# Varying a nanobody against a lipocalin-like protein

The target is a lipocalin-like domain-containing protein from Gammaproteobacteria.

Target sequence: MRNKILSLLIAAFATFSVSAQSPVDGVWNFSMSSPMGAVSAIVTMKTDAGVLTGEFDLGGGRTWIIENGTVDGNTIGFDINRDGSSMTYVMSAEVSGDSIDGVAAAMGTTADWSMERGN

Starting nanobody, numbered sequentially along the chain: QWQLVESGGGLVQAGGSLRLSCTASGFTFSKAVLGWYRQTAGNEREWVAFILIAGRTDYADSVKGRFTISRDNAKNTVYLQMNSLKPEDTAVYYCAAARIRDAKKKHWGQGTPVTVSS

Backbone model:
Amino acid sequence: MRNKILSLLIAAFATFSVSAQSPVDGVWNFSMSSPMGAVSAIVTMKTDAGVLTGEFDLGGGRTWIIENGTVDGNTIGFDINRDGSSMTYVMSAEVSGDSIDGVAAAMGTTADWSMERGN
Amino acid sequence: QWQLVESGGGLVQAGGSLRLSCTASGFTFSKAVLGWYRQTAGNEREWVAFILIAGRTDYADSVKGRFTISRDNAKNTVYLQMNSLKPEDTAVYYCAAARIRDAKKKHWGQGTPVTVSS
């Protein structure tokens, strides 16, 4: 009787221990050049069941929150609402190892950006 | 060589609908940013919509809620569904494509004319 209960608990633990490791999880160094200037940030990203979350740390207490983030294999997409702004950056990218190549779009303008994996 | 061919333009009454298509070749379509632009005589090309590699979309304010951009990567085709058309939508419509590492350098089709009669 007691061995059955213990076996079920072990099986339940094994069932809940499965997690998907995304190629984007971790800390990244972001850079983007635009007509309005260069943007650099340290980005922390985490994926859970295809949902991407994270934030951009721009320094000086400024952050941008990743919203509506998705991961499908090596393709990611998300939105950025700038602190103190109503403008949304629509972001899309492809991950290749320790590099991410992306595009940002807002108000009909596009800009290339990249990330390199941090320490 | 990148090639983009638009089709589906024509004459339509105000309030009507058209679906534009753009079939592409010469590049990896699934890794390209696709867009639609339009141009009237004597003016610069105006951005209408684009669709990114993750399928995310954005629209010019003048077409939001009326136009829908979509892509079919299996057919190398991007579409613009245009509903509730207005005379102000009269233009030559151009398909555009760019790679993500060079998104400012666009490749253009030859255009398909759309006329919306009042």

All structures and binding outcomes here are computed predictions, not measurements.

## 1. R101G

With R101G in CDR3, the binder is predicted to outperform the starting design. The arginine rests against target D101 and forms a salt bridge with it, whereas glycine makes a backbone hydrogen bond to target D112. Glycine's flexibility may let the loop settle against that strand, which seems worth more than the charge pair. This candidate becomes the working design.

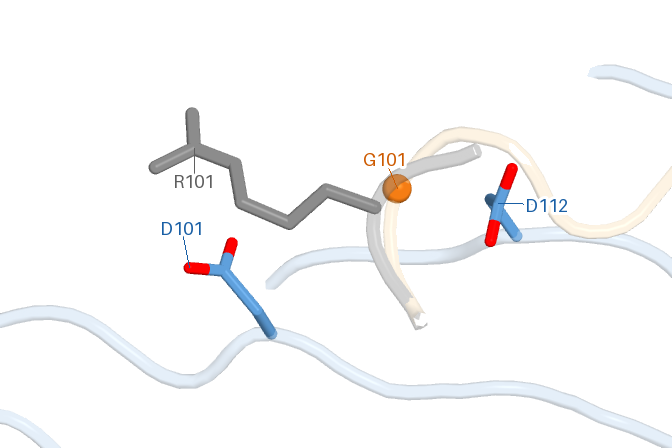
R101G near target D101 and D112, with the old side chain in gray, the new residue in orange and target residues in blue. Throughout, dashed lines are the polar contacts of just the one model drawn; the discussion ignores those that don't recur across predictions.

## 2. I53T and A103R

Against the working design, I53T with A103R is predicted to make a far poorer binder. Beforehand, I53 in CDR2 lies against target A93 and E94, and A103 in CDR3 makes a backbone hydrogen bond to target D112. Afterward, the binder cannot be placed reliably. This candidate cannot separate the substitutions' effects, and both are dropped.

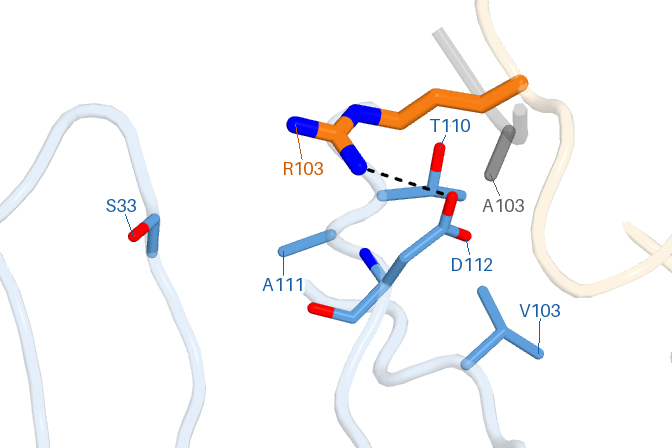
A103R with target S33, V103, T110, A111 and D112.

## 3. V33I

My read on V33I in CDR1 is probably no real difference in predicted affinity. Valine and isoleucine both touch target V103, so the extra methyl group appears to fit without adding anything useful. The working design keeps valine.

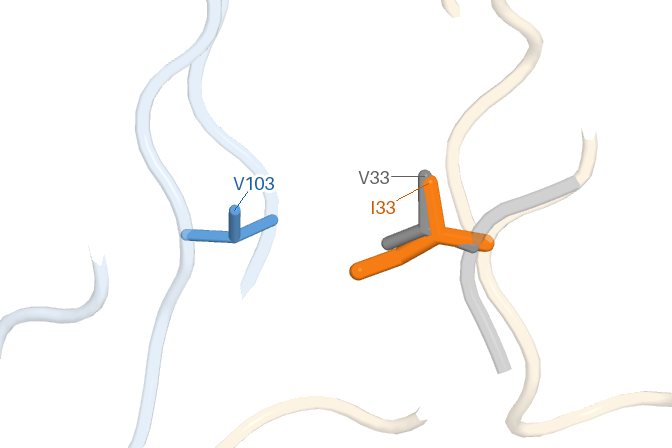
V33I beside target V103.

## 4. G101N

As for G101N, the modelled binder holds the target more loosely. Asparagine touches target D101 and hydrogen-bonds to it, but glycine's backbone bond to target D112 disappears. As with arginine here, engaging target D101 seems a poor trade for that backbone contact. Glycine stays.

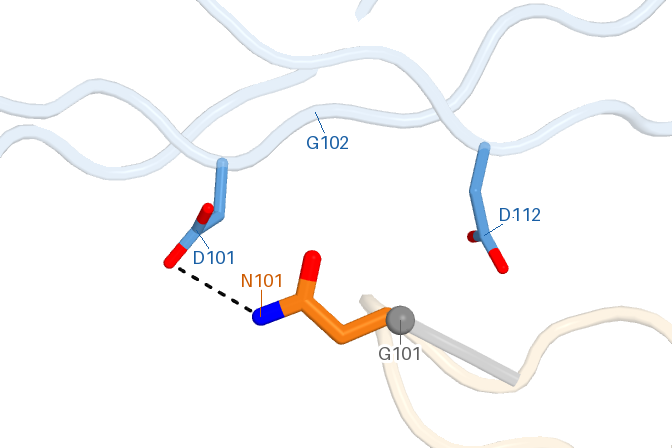
G101N with target D101, G102 and D112.

## 5. R56Y

With R56Y in CDR2, the binder is expected to fall far short of the working design. The arginine hydrogen-bonds to target T70 and the backbone of N68, lies across G77, F78 and V90, and forms a salt bridge with D79. Tyrosine leaves the binding position uncertain, perhaps because its rigid ring fits this patch badly. It is not kept.

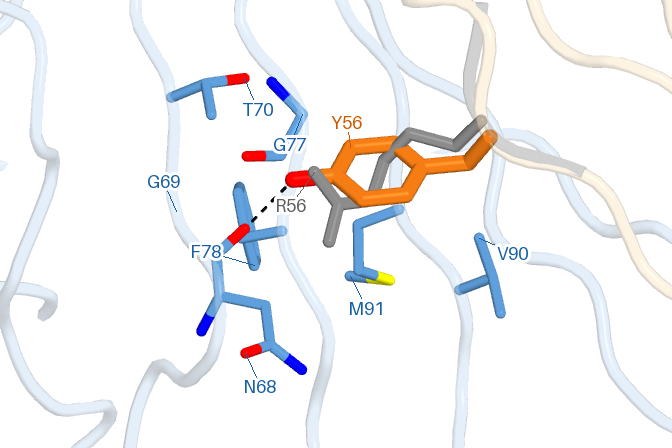
R56Y among target N68, T70, G77, F78 and V90.

## 6. R56T

Compared with the working design, R56T is predicted to give a much poorer binder. No dependable complex emerges, so there are no new contacts to inspect. Threonine is polar but short and branched, and it may give up arginine's reach to target N68, T70 and D79 without offering a replacement. The working design is unchanged.

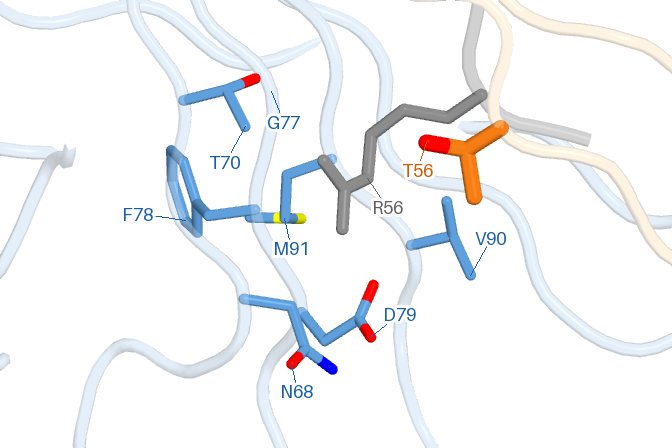
R56T among target N68, T70, F78, D79 and V90.

## 7. R56Y and G101Y

My read on R56Y with G101Y is probably a large loss in computed affinity. The pair replaces the arginine that bridges to target D79 and the glycine that bonds to target D112, and the binder's placement becomes unreliable. Since R56Y does this alone, we learn little about G101Y. Neither is carried forward.

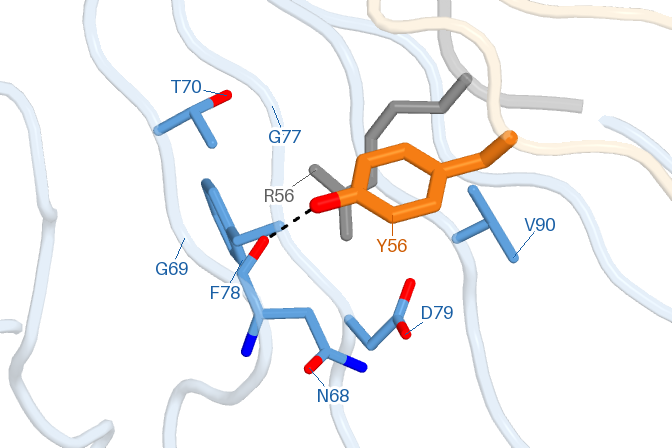
R56Y with target N68, T70, F78, D79 and V90.

## 8. D102L

For D102L in CDR3, the prediction is looser binding. The aspartate makes a backbone hydrogen bond to target D112, which leucine only grazes, and binder L52 also loses contact with target V103. Removing an acid near another acid might look helpful, but the side chain may influence how the backbone sits. Aspartate stays.

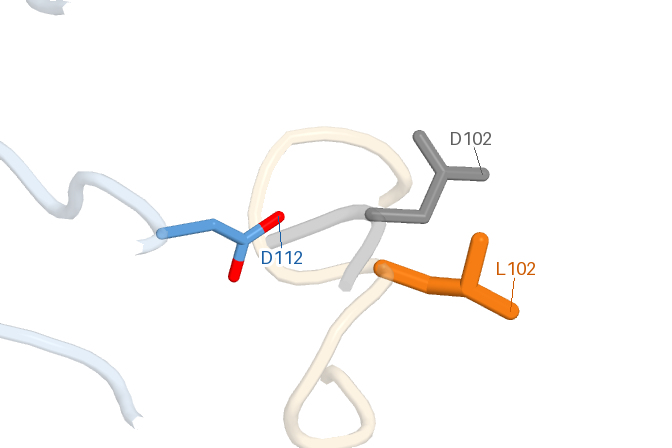
D102L beside target D112.

## 9. R56L

With R56L in place, the binder is predicted to perform far below the working design. Leucine could in principle cover target F78 and V90, but its side chain cannot make arginine's polar bonds, and no trustworthy binding arrangement appears. Hydrophobic contact alone seems insufficient here, and the substitution is dropped.

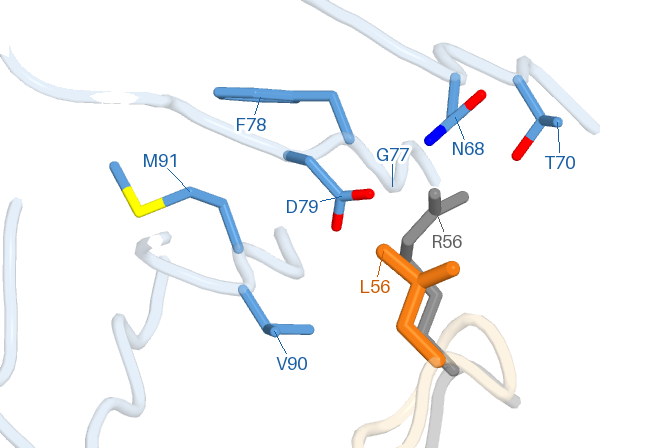
R56L among target N68, T70, F78, D79 and V90.

## 10. A103R

Against the working design, A103R alone is predicted to leave a far weaker binder. Alanine's backbone bond to target D112 gives way to an uncertain complex, possibly because a long side chain cannot fit where the backbones approach closely. A103R is therefore enough to account for candidate 2, while the effect of I53T remains unknown. Alanine stays.

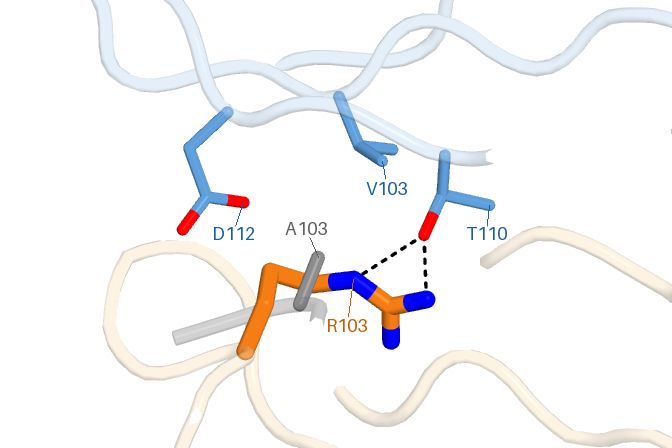
A103R with target V103, T110 and D112.

## 11. K106F

My read on K106F in CDR3 is probably a large gain in predicted affinity. Lysine and phenylalanine both merely brush target T110, so direct contact does not explain it. Nearby, binder A103 gains contact with target V103 and binder K104 with target T110, although binder L52 loses target V103. The ring may help seat CDR3. K106F joins R101G in the working design.

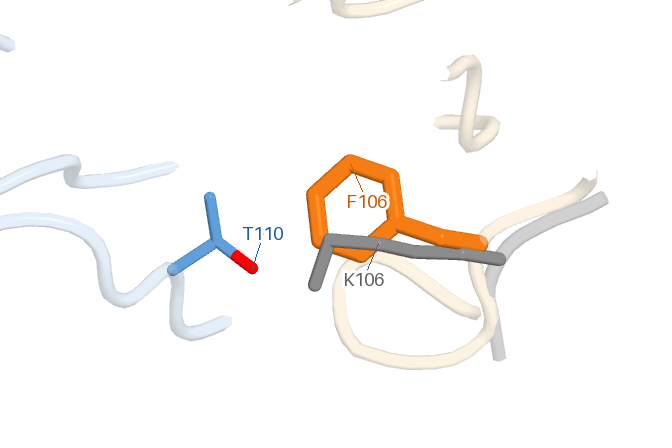
K106F beside target T110.

## 12. R56T and G101A

As for R56T with G101A, the modelled binder holds on far more loosely. Arginine's network around target D79 and glycine's bond to target D112 give way to a complex too uncertain to interpret. R56T was already damaging alone, so G101A cannot be judged. Both are set aside.

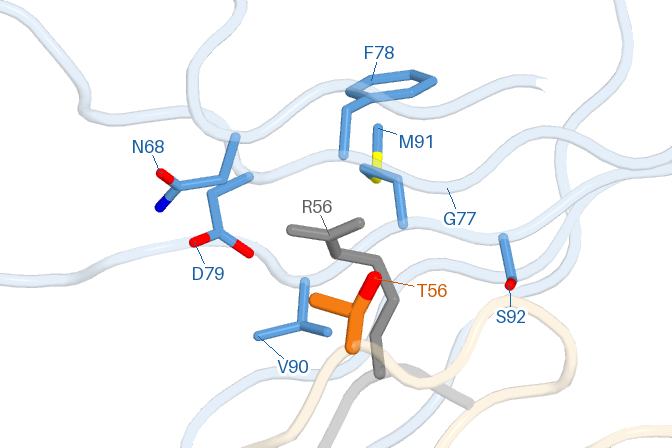
R56T with target N68, F78, D79, V90 and S92.

## 13. F50V

With F50V in CDR2, the binder is expected to match the working design. Phenylalanine covers target G108, T109 and T110, while valine only skims target A105. Binder I53 also loses target T75, and binder I100 loses target G102. The contacts do not explain why this costs so little, but the ring appears dispensable. The working design retains phenylalanine.

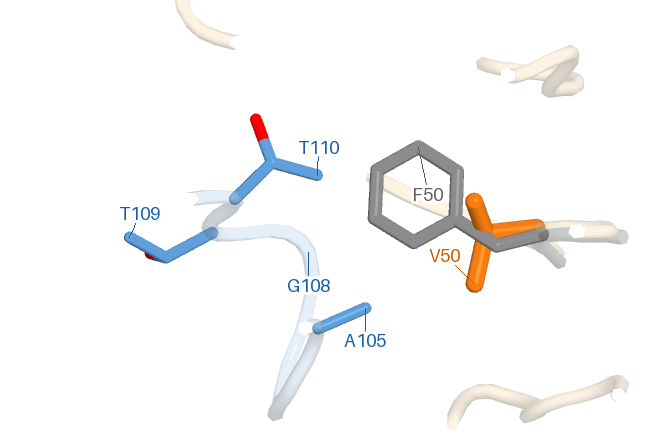
F50V with target A105, G108, T109 and T110.

## 14. K104G

Relative to the working design, K104G in CDR3 is predicted to make a much poorer binder. Lysine leans on target T110, which glycine hardly reaches, and binder A103 loses target V103. These contacts arrived with K106F, which supports the idea that the seating of this stretch matters. Glycine may also make it too flexible. Lysine stays.

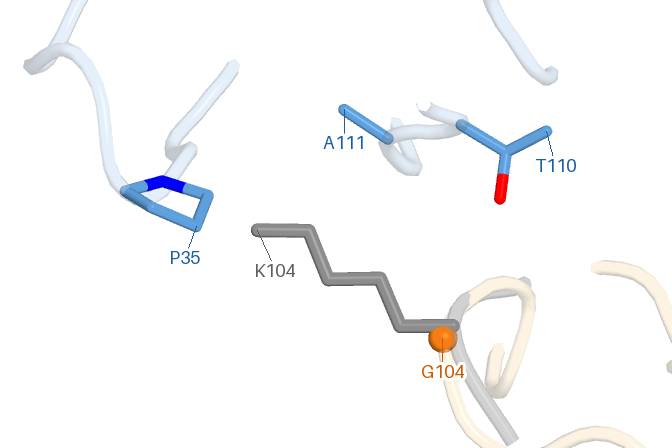
K104G with target P35, T110 and A111.

## 15. L52Q

I read L52Q in CDR2 as probably a large loss in computed affinity. Leucine nestles against target V90, M91, S92 and A105. Glutamine packs only against target V90 and S92, while hydrogen-bonding to the target backbone at V90 and V103. Binder Y37 also gains a bond to the backbone of target G108. The new bonds apparently cannot repay the lost packing and the cost of burying an amide. Leucine stays.

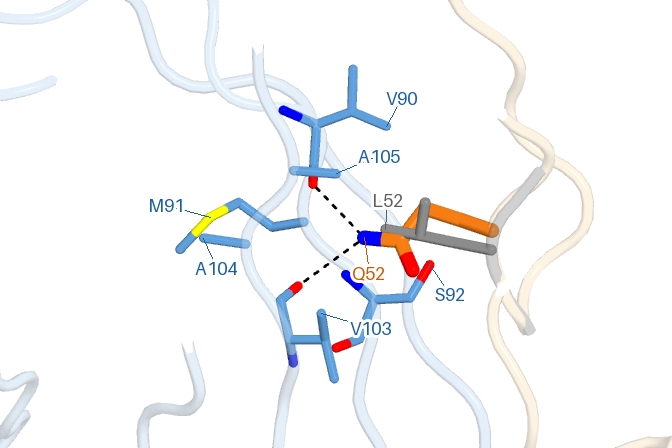
L52Q among target V90, M91, S92, V103 and A105.

## 16. I100H

For I100H in CDR3, the prediction is much looser binding. Isoleucine lies along target D101, G102 and V103. Histidine still touches target G102 and V103 and hydrogen-bonds to the backbone of target D101, but binder K104 loses target T110. The polar ring may shift the rest of the loop, and it is not kept.

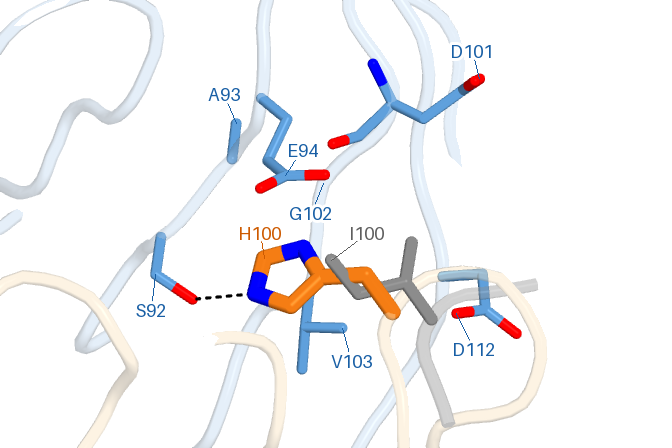
I100H with target E94, D101, G102, V103 and D112.

## 17. A103H

With A103H in place, the binder is predicted to trail the working design by far. Alanine touches target V103 and makes backbone hydrogen bonds to target T110 and D112. Histidine instead presses against target T110 and D112 and hydrogen-bonds to the latter, without that backbone pairing.

The changes spread: binder L52 trades target M91 for V103, binder I53 loses target A93, and binder K104 loses target T110. Together with A103R, this suggests there is room for only a small side chain. Alanine stays.

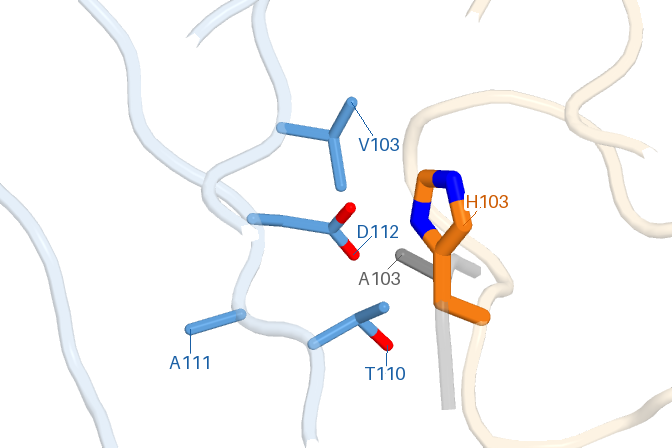
A103H with target V103, T110, A111 and D112.

## 18. R56N and D58T

Against the working design, R56N with D58T in CDR2 is predicted to make a far better binder. Asparagine gives up most of arginine's contacts, including the salt bridge, but still touches target V90 and hydrogen-bonds to the backbone of target M91. Binder position 58 touches target V90 before and after.

Elsewhere, the backbone bond to target S92 moves from binder A54 to I53, binder Y37 bonds to the backbone of target G108, and binder A103 gains contact with target A111. Arginine is thus replaceable in this setting, perhaps because another polar anchor takes over. Neither substitution is tested alone, so the credit belongs to the pair, and both enter the working design.

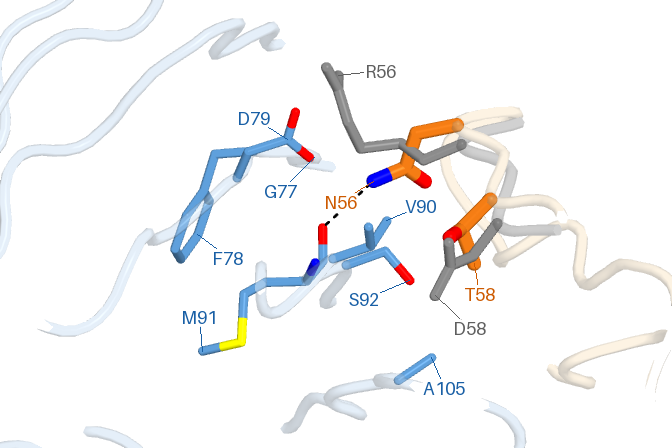
R56N and D58T with target F78, D79, V90, M91 and S92.

## 19. L52V

My read on L52V is probably a loss in predicted affinity. Valine keeps target V90 and S92 but no longer reaches M91 or A105. Binder K31 loses its packing and salt bridge with target E94, and binder I53 loses target T75. Binder F50 gains target T109 and binder N56 bonds to the backbone of target F78, apparently without compensating. As with glutamine, the site seems less well filled, so leucine stays.

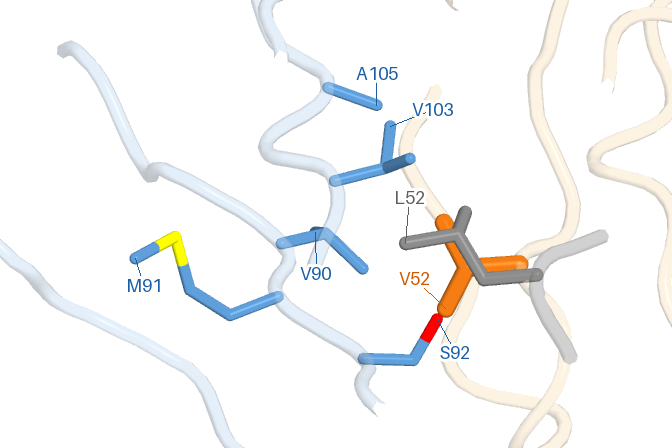
L52V among target V90, M91, S92, V103 and A105.

## What the target asks of a binder

The best design overall is candidate 18, which carries R56N, D58T, R101G and K106F and is predicted to bind far better than the start, with a confidently modelled interface.

Final sequence: QWQLVESGGGLVQAGGSLRLSCTASGFTFSKAVLGWYRQTAGNEREWVAFILIAGNTTYADSVKGRFTISRDNAKNTVYLQMNSLKPEDTAVYYCAAARIGDAKKFHWGQGTPVTVSS

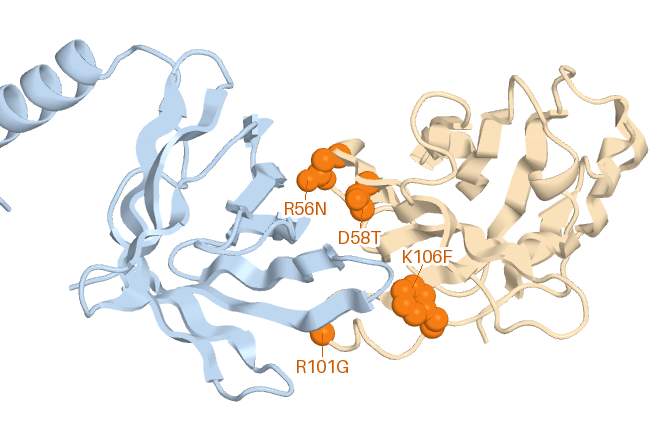
The final complex, with the target in pale blue, the binder in pale orange and the side chains that differ from the start as orange spheres.

The predictions favor a binder that lays its backbone against the target's strands. In CDR3, binder G101, D102 and A103 bond this way to target D112, and binder A103 also to target T110. The preferred binder residues are glycine at 101, aspartate at 102 and a small alanine at 103, flanked by hydrophobic I100, the long side chain of K104 and an aromatic F106 that may act indirectly.

In CDR2, the predictions favor leucine at 52 to fill the patch formed by target V90, M91, S92 and A105, with binder I53 bonding to target S92. Polar N56 paired with T58 does best beside target V90 and M91. Binder positions 33 and 50 are more forgiving, each accepting another hydrophobic residue.

The changes to avoid in the binder are bulk at 103, glycine at 104, leucine at 102, arginine or asparagine at 101, histidine at 100, a shorter or polar residue at 52, and tyrosine, threonine or leucine alone at 56. A new hydrogen bond is not enough to improve predicted binding when it disturbs the packing around binder L52 or the backbone pairing of CDR3.